# Tuning an antibody Fv against a helix-turn-helix domain

How does a binder grip a surface where greasy side chains sit right beside acids and bases? Covering the hydrophobic parts means taking water away from charged neighbours and exposed backbone, which then need new partners. This is the problem posed by a site on a helix-turn-helix domain protein from Acidobacteriaceae.

The target sequence, which may be one domain of the protein: MNLSSVGIPSNTNGQDASVNQSYSLPRDISSRFGRRLRELRQSRNLTQLAMAEQFGIDRSFISDVECGRKSISLPTLEVMALGFKLSLSDILRGI

The starting antibody Fv: VH: QVQLQQPGTELVNPGASLKMSCKTSGYSVYYLIIHWVKQTPGQGLEWIGAIQAIADYISYSQKFKGKATLTTDTSSSTAYMQLSSLTSEDSAVYYCARQRSEFLAYWGQGTSVTVSS VL: QIVLTQSPSSLAVSVGEKVTLSCKSSQSLLDEEAQLNLLAWYQQKSGRSPKLLLHWASTRESGVPDRFTGSGSGTDFTLTISSVKAEDLAVYYCQQRYENPSTFGGGTKLEIK

The two are predicted to dock like this:
Amino acid sequence: MNLSSVGIPSNTNGQDASVNQSYSLPRDISSRFGRRLRELRQSRNLTQLAMAEQFGIDRSFISDVECGRKSISLPTLEVMALGFKLSLSDILRGI
Amino acid sequence: QVQLQQPGTELVNPGASLKMSCKTSGYSVYYLIIHWVKQTPGQGLEWIGAIQAIADYISYSQKFKGKATLTTDTSSSTAYMQLSSLTSEDSAVYYCARQRSEFLAYWGQGTSVTVSS
Amino acid sequence: QIVLTQSPSSLAVSVGEKVTLSCKSSQSLLDEEAQLNLLAWYQQKSGRSPKLLLHWASTRESGVPDRFTGSGSGTDFTLTISSVKAEDLAVYYCQQRYENPSTFGGGTKLEIK
Repeated sequence: MNLSSVGIPSNTNGQDASVNQSYSLPRDISSRFGRRLRELRQSRNLTQLAMAEQFGIDRSFISDVECGRKSISLPTLEVMALGFKLSLSDILRGI
Repeated sequence: QVQLQQPGTELVNPGASLKMSCKTSGYSVYYLIIHWVKQTPGQGLEWIGAIQAIADYISYSQKFKGKATLTTDTSSSTAYMQLSSLTSEDSAVYYCARQRSEFLAYWGQGTSVTVSS
Repeated sequence: QIVLTQSPSSLAVSVGEKVTLSCKSSQSLLDEEAQLNLLAWYQQKSGRSPKLLLHWASTRESGVPDRFTGSGSGTDFTLTISSVKAEDLAVYYCQQRYENPSTFGGGTKLEIK
């Protein structure tokens, strides 16, 4: 489905598209999670390499997820949440 | 101690497909990052791709997209590589290897594939 | 993709000699954030699987003798065998994991005179 056809919030600064901005594309969920993941990792002073080693997740996959090129499954999200010592709701906060 | 078991030899006809196995022991394949490497005489080692089931991660070298397909079966703790449309250029030894600290710390013994002429 | 060029392609040395093997990368393999080089060295004896000798350019794997040392950073890497033994007869490969697709060098064949 093309998000431009459904009238969901604009992809500009996260503004709600319920006003006269019908069919504005929301920000891509993969990109929004990617930014959240990078922030969490960096706030703990982890490099992508260190995170890969500690979480047992491939470094290239972490890079792809952070850049929004790859989505994640719920099992993968749970591994990341456990690694950060966060709940699933906390790792998704603000998305 | 992780061990990777591969069949030793496969003889196949041109045009066929071959699905070769890499059985893991010690740890479930679900968590492992498994790489596949091709070796031909005189050409050395070529990276084919890698797979990690828990991350839904698969990456292929461009040369092998459309030729190789990587999968896993968690219940049997086995990684697989399927080669399609085999030709004599696919005759080689194929290794599976498990990543640790970014590099290939554990290797299977290799499967020698011969595509009959 | 990143090209790794190994030199020499082959050499023959006597037991006890010092050997220096080169691996040069078409671009830097240094992860600036981690300050680690994403390069490894492998040894492959005839009829056997490759064996990881060193990771992150210079970190020896468990059980690898002290005579094997890795050095270099960025684009230029060296594997040194300080005193070659007969059992070191093998082909030596470098591999980068800086980016996908991962690539290997063409190998250096070490022969014992």

Binder residues are marked HC for the heavy chain or LC for the light chain, and all others belong to the target. Numbering runs sequentially along each chain and follows no antibody scheme. Every structure and outcome here is a computer prediction, with nothing measured. Each variant is compared with the baseline, the best design up to that point.

## 1. What does HC E102Q do in CDR-H3?

Computed binding goes up, and HC E102Q joins the baseline. The glutamate lies against L49 and R59 and forms a salt bridge with R59. Glutamine keeps the L49 contact and hydrogen-bonds to E53 and the R59 backbone. Nearby, LC D31 takes over the salt bridge, HC I33 meets I57 and LC L38 meets L49, while HC Q52 loses its bond to the D58 backbone. A neutral amide, able to both donate and accept hydrogen bonds, probably suits a spot so close to the acidic E53.

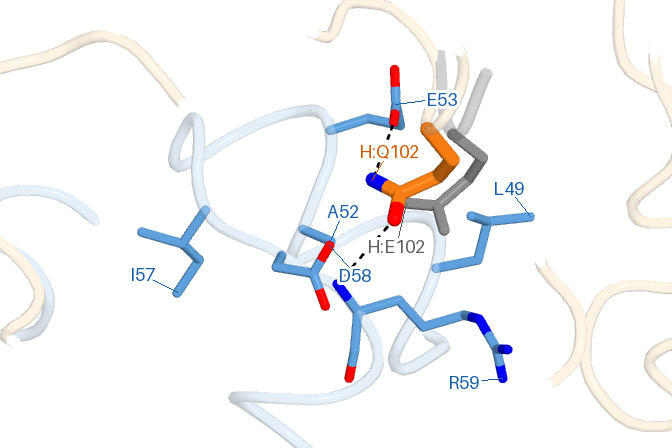
HC E102Q beside L49, E53 and R59, with the old side chain in gray, the new one in orange and target residues in blue. The close-ups each come from a single predicted structure, whose polar contacts are dashed; the text counts only contacts that most of the models share.

## 2. How does LC L36K fare in CDR-L1?

The variant is predicted to bind more tightly, so this mutation is carried forward too. Leucine and lysine both rest against L49, and the contacts do not explain the gain. Lysine may be preserving the hydrophobic contact with its carbon chain while offering water a charged tip.

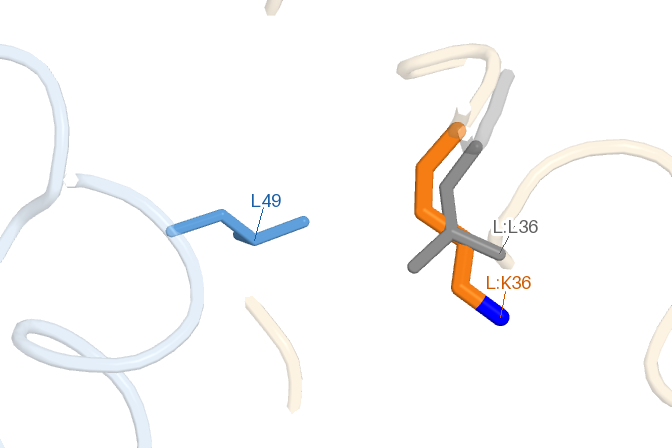
LC L36K next to target L49.

## 3. What follows from HC Q99Y in CDR-H3?

Computed binding drops sharply. In the baseline, the glutamine only grazes I57 and D58, and tyrosine makes equally faint contact with A52 and I57. Elsewhere, HC Y57 loses a hydrogen bond to D58 and LC W56 loses contact with E53. The ring may unsettle its neighbours without earning a firm contact of its own.

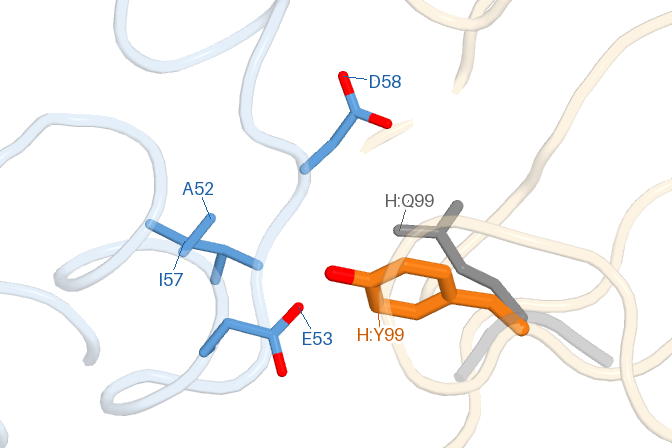
HC Q99Y with A52, E53, I57 and D58.

## 4. What happens when LC E33D shortens an acid in CDR-L1?

The ranking is about the same, and the baseline keeps glutamate. That residue forms a salt bridge with R41, hydrogen-bonds to the Q48 backbone and leans on T47. Aspartate, one carbon shorter, retains only the T47 contact. The lost polar bonds therefore seem dispensable, at least while a small acid occupies the position.

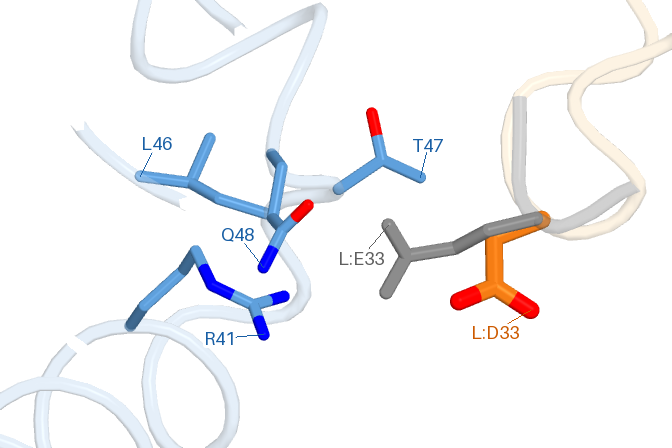
LC E33D near R41, T47 and Q48.

## 5. What is the effect of HC I33V in CDR-H1?

This variant is a poorer predicted binder. Isoleucine sits against I57 and D58 in a target loop, whereas valine merely brushes D58. Both side chains are hydrophobic and branched, so the likely difference is the extra carbon that lets isoleucine reach the loop.

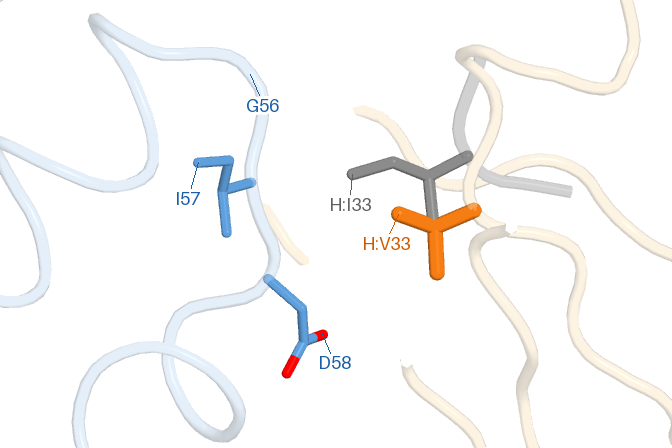
HC I33V beside G56, I57 and D58.

## 6. How does LC E33Y compare with the baseline?

It ranks far lower. Like aspartate, tyrosine keeps the T47 contact and gives up the bonds to R41 and Q48, but this time LC W56 also comes away from L49. Since aspartate sheds those same bonds without penalty, the cause is more plausibly the ring's bulk or the absence of negative charge near R41.

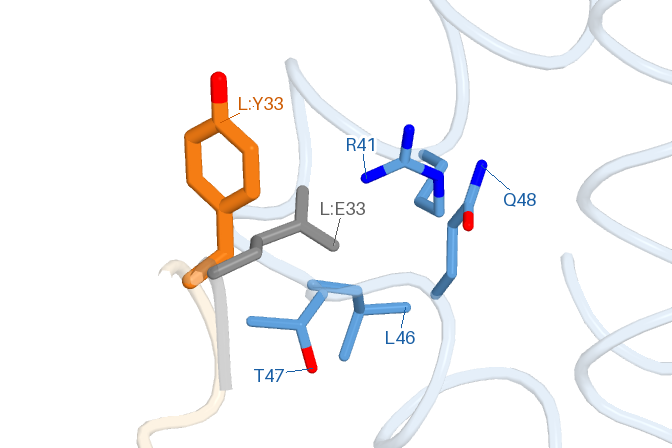
LC E33Y near R41, T47 and Q48.

## 7. What comes of HC Q52E in CDR-H2?

Predicted binding weakens. Glutamate still touches I57 but lacks glutamine's hydrogen bond to the G56 backbone. The loop's other contacts shift: HC I54 trades V79 for S73, P75 and T76, while HC A55 loses its bond to T76 and HC Y57 its bond to D58. A carboxylate cannot donate to a backbone carbonyl as an amide can, and its charge may be unwelcome near D58.

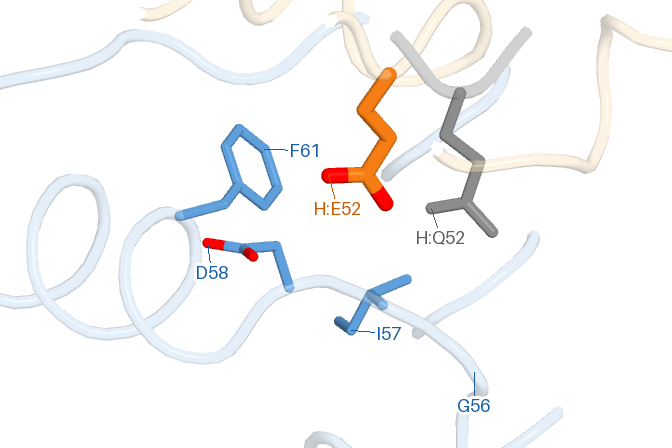
HC Q52E with G56, I57, D58 and F61.

## 8. Where does HC Q99N rank?

It ranks below the baseline. Asparagine keeps the amide on a shorter stalk, and glutamine's light touch on I57 and D58 gives way to no lasting target contact. With tyrosine also ranking lower, glutamine's length seems to matter, perhaps in supporting CDR-H3, though such faint contacts cannot settle the reason.

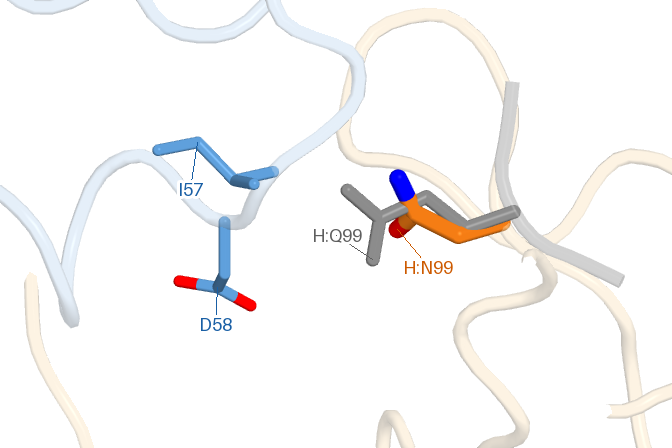
HC Q99N near I57 and D58.

## 9. What does HC I54V do in CDR-H2?

The variant is a better predicted binder and becomes the baseline. Isoleucine presses against V79, while valine only skims P75 and V79. Reduced contact does not itself explain an improvement, but the smaller side chain may let CDR-H2 settle more comfortably against this helix.

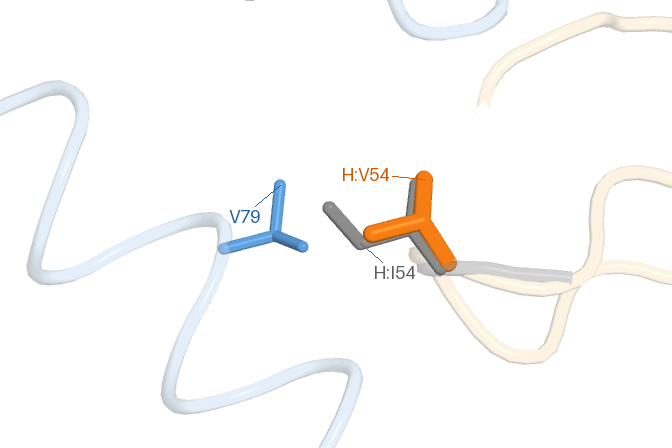
HC I54V next to target V79.

## 10. How does LC Y98W fare in CDR-L3?

Computed binding is essentially unchanged, and tyrosine stays. Either residue hydrogen-bonds to R59 through its own backbone, which may be why the choice of ring matters little. The salt bridge from LC D31 to R59 disappears without an evident cost.

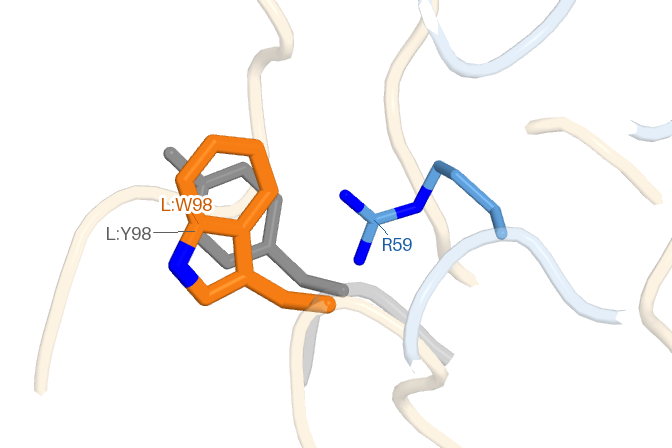
LC Y98W beside R59.

## 11. What happens when LC D31E lengthens an acid in CDR-L1?

The variant ranks about level with the baseline and is not adopted. Aspartate's salt bridge with R59 fades to a glancing contact with glutamate, while LC N100 gains a hydrogen bond to S60. The new bond may offset the loss, or the bridge may simply contribute little, as the previous variant suggests.

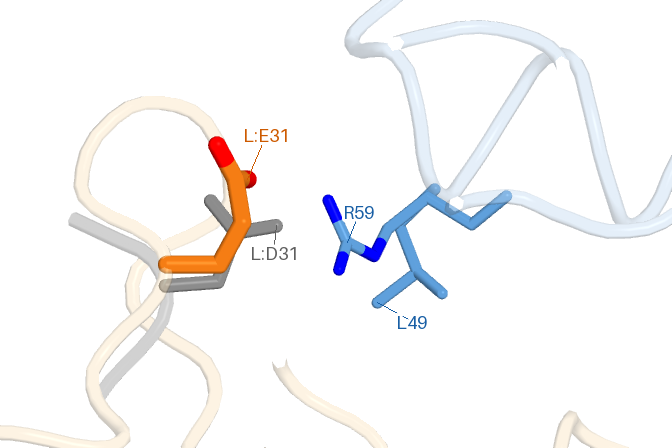
LC D31E with L49 and R59.

## 12. What is the effect of LC R97K in CDR-L3?

Predicted binding holds steady, so arginine remains. Lysine preserves the salt bridge with D58, although the hydrogen bond from the binder's backbone to R59 is lost. A positive charge within reach of D58 appears to be the useful feature, and either base supplies it.

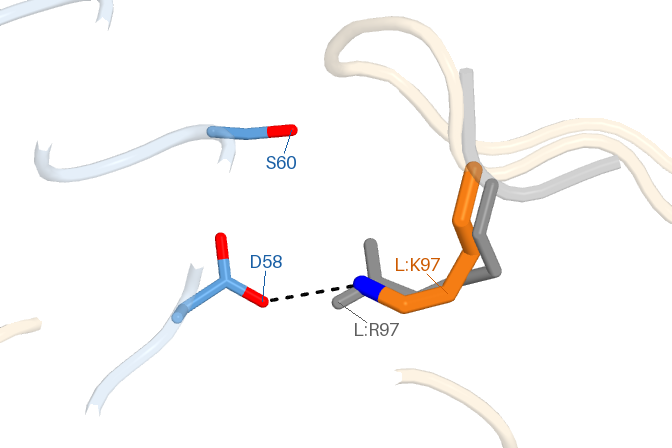
LC R97K near D58 and S60.

## 13. What follows from HC Y57H in CDR-H2?

Computed binding goes down. Tyrosine lies across D58 and F61, whereas histidine touches F61 and K70 and leaves D58. The neighbouring HC I58 also loses its backbone hydrogen bond to K70. The smaller, more polar ring probably covers this surface less well and shifts the adjoining backbone.

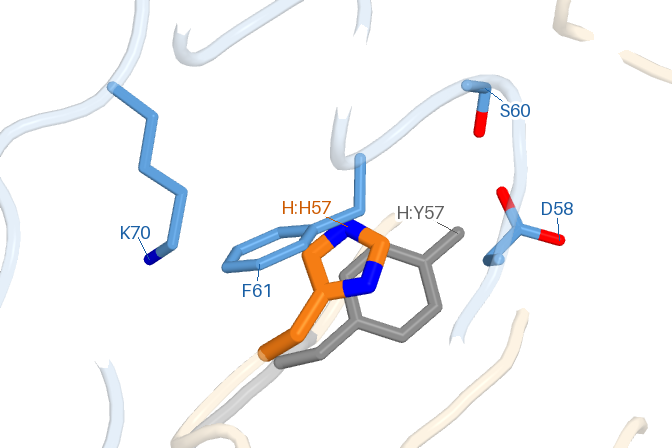
HC Y57H among D58, S60, F61 and K70.

## 14. What comes of reversing a CDR-H2 charge with HC D56K?

The variant is predicted to bind much more weakly. Aspartate both nestles against S73 and hydrogen-bonds to it, but lysine keeps only the touch. LC W56 also loses L49, and new contacts from HC V54 to T76 and HC A55 to F61 do not compensate. The serine hydroxyl seems to favor a short hydrogen-bond acceptor, which lysine cannot provide.

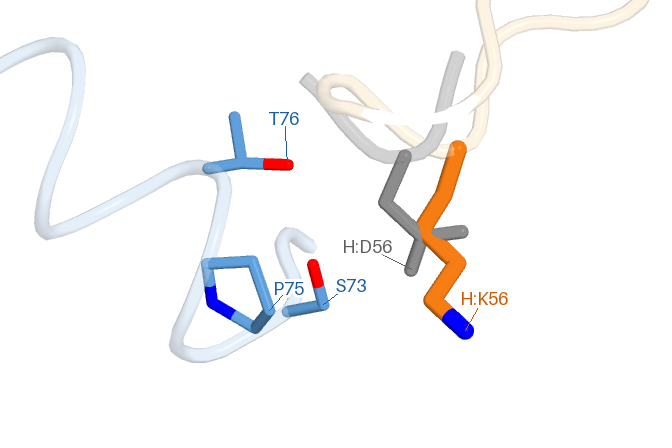
HC D56K beside S73, P75 and T76.

## 15. How does HC Q102F compare with the baseline?

It is a far poorer predicted binder. Phenylalanine still lies against L49 and R59, but cannot make glutamine's hydrogen bonds to E53 and the backbone of I57 and R59. CDR-H2 rearranges too, losing bonds to K70, S73 and T76 while forming other contacts with S60, F61 and T76. Covering these polar target groups without pairing them is probably costly.

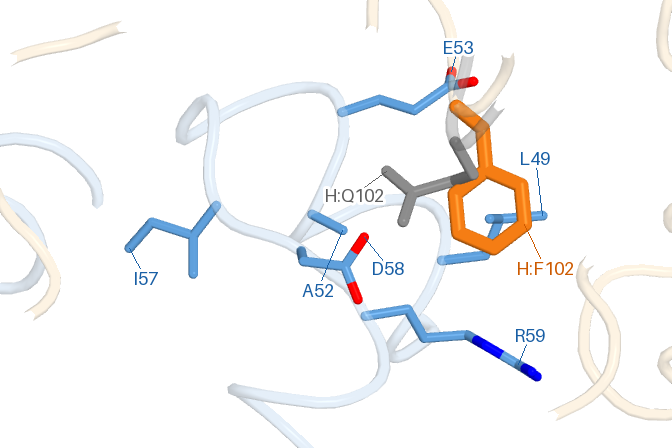
HC Q102F among L49, E53, I57 and R59.

## 16. What does LC N100D do in CDR-L3?

There is little change in rank, and the baseline retains asparagine. Its marginal contact with S60 becomes a hydrogen bond with aspartate, but the new negative charge sits close to D58. The bond and the repulsion may roughly cancel.

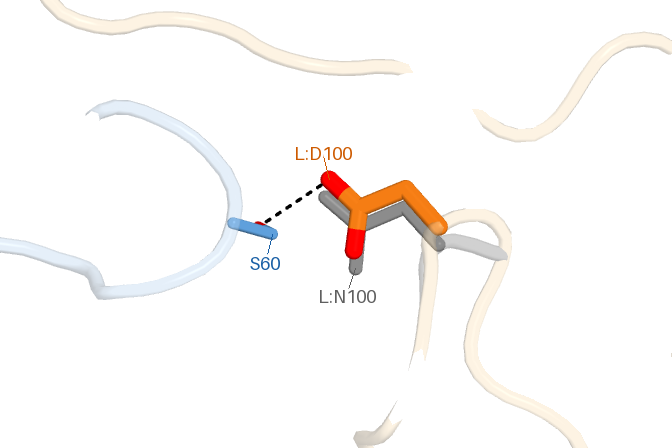
LC N100D next to S60.

## 17. Where does HC S101R in CDR-H3 rank?

It lands about even with the baseline and is not carried forward. Serine scarcely reaches E53, while arginine lies against it, and HC V54 makes firmer contact with V79. Despite the opposite charges, no salt bridge with E53 appears, which may be why the added contact brings no clear gain.

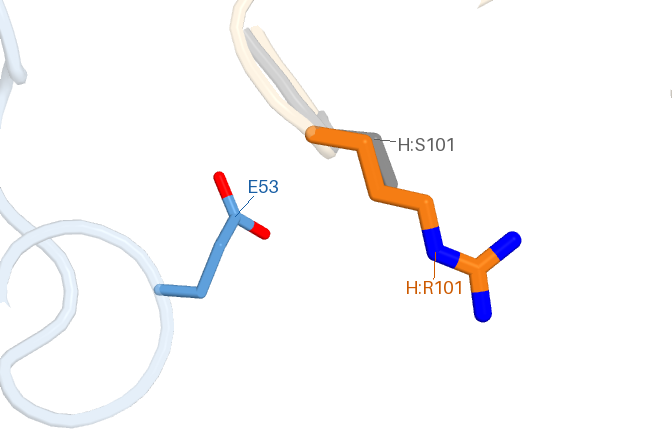
HC S101R beside E53.

## 18. What is the effect of HC D56Y?

Computed binding falls steeply. Tyrosine stays in contact with S73 but loses aspartate's hydrogen bond, and a new backbone bond from HC Q102 to E53 does not make up for it. As with lysine, a larger residue without negative charge fails to bond to the serine. Size, charge and hydrogen bonding all change together, so any of them may contribute.

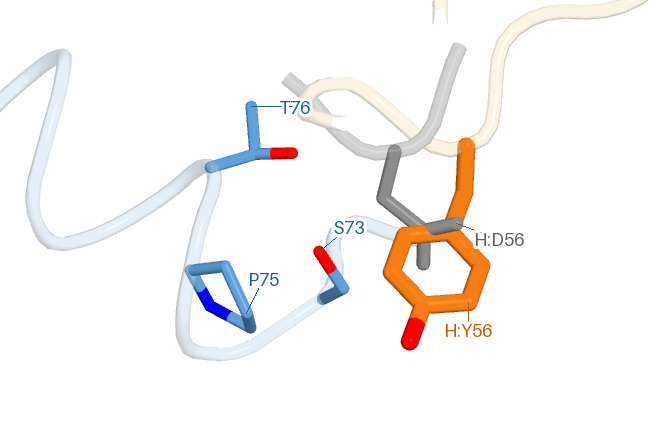
HC D56Y beside S73, P75 and T76.

## Which design ranks highest overall?

The best design carries HC E102Q, LC L36K and HC I54V. It ranks far above the starting Fv, and its interface is predicted with confidence.

Its sequence: VH: QVQLQQPGTELVNPGASLKMSCKTSGYSVYYLIIHWVKQTPGQGLEWIGAIQAVADYISYSQKFKGKATLTTDTSSSTAYMQLSSLTSEDSAVYYCARQRSQFLAYWGQGTSVTVSS VL: QIVLTQSPSSLAVSVGEKVTLSCKSSQSLLDEEAQKNLLAWYQQKSGRSPKLLLHWASTRESGVPDRFTGSGSGTDFTLTISSVKAEDLAVYYCQQRYENPSTFGGGTKLEIK

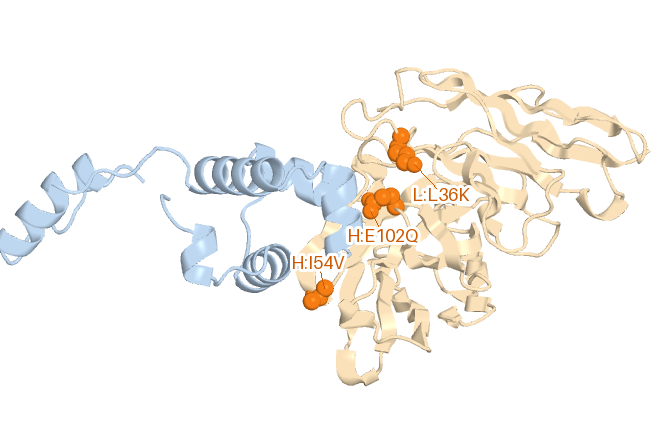
The whole final complex, with the target in pale blue, the binder in pale orange and side chains that differ from the start as orange spheres.

## What does this target want from a binder?

Around E53 and the stretch from G56 to R59, the predictions favor neutral amides that can pair with polar groups. Glutamine outranks both glutamate and phenylalanine at HC 102, and outranks glutamate at HC 52. It is also preferred at HC 99, despite little direct contact.

Elsewhere the predictions favor carefully matched sizes: isoleucine at HC 33 to reach I57, tyrosine at HC 57 to span D58 and F61, and the smaller valine at HC 54 near V79. L49 is covered by LC A34, LC W56 and LC 36, where lysine is preferred to leucine.

The favored charges are aspartate at HC 56 facing S73 and an acid at LC 33 near R41, while either base serves at LC 97 opposite D58. The swaps tried at LC 31, LC 98, LC 100 and HC 101 make little difference, so gaining or losing a single contact is a weak guide to rank.

The changes to avoid, by these predictions, are aromatic rings at HC 56, HC 99, HC 102 or LC 33, and lysine at HC 56. Each replaces a polar or acidic side chain with a larger one, and each brings a large fall in computed binding.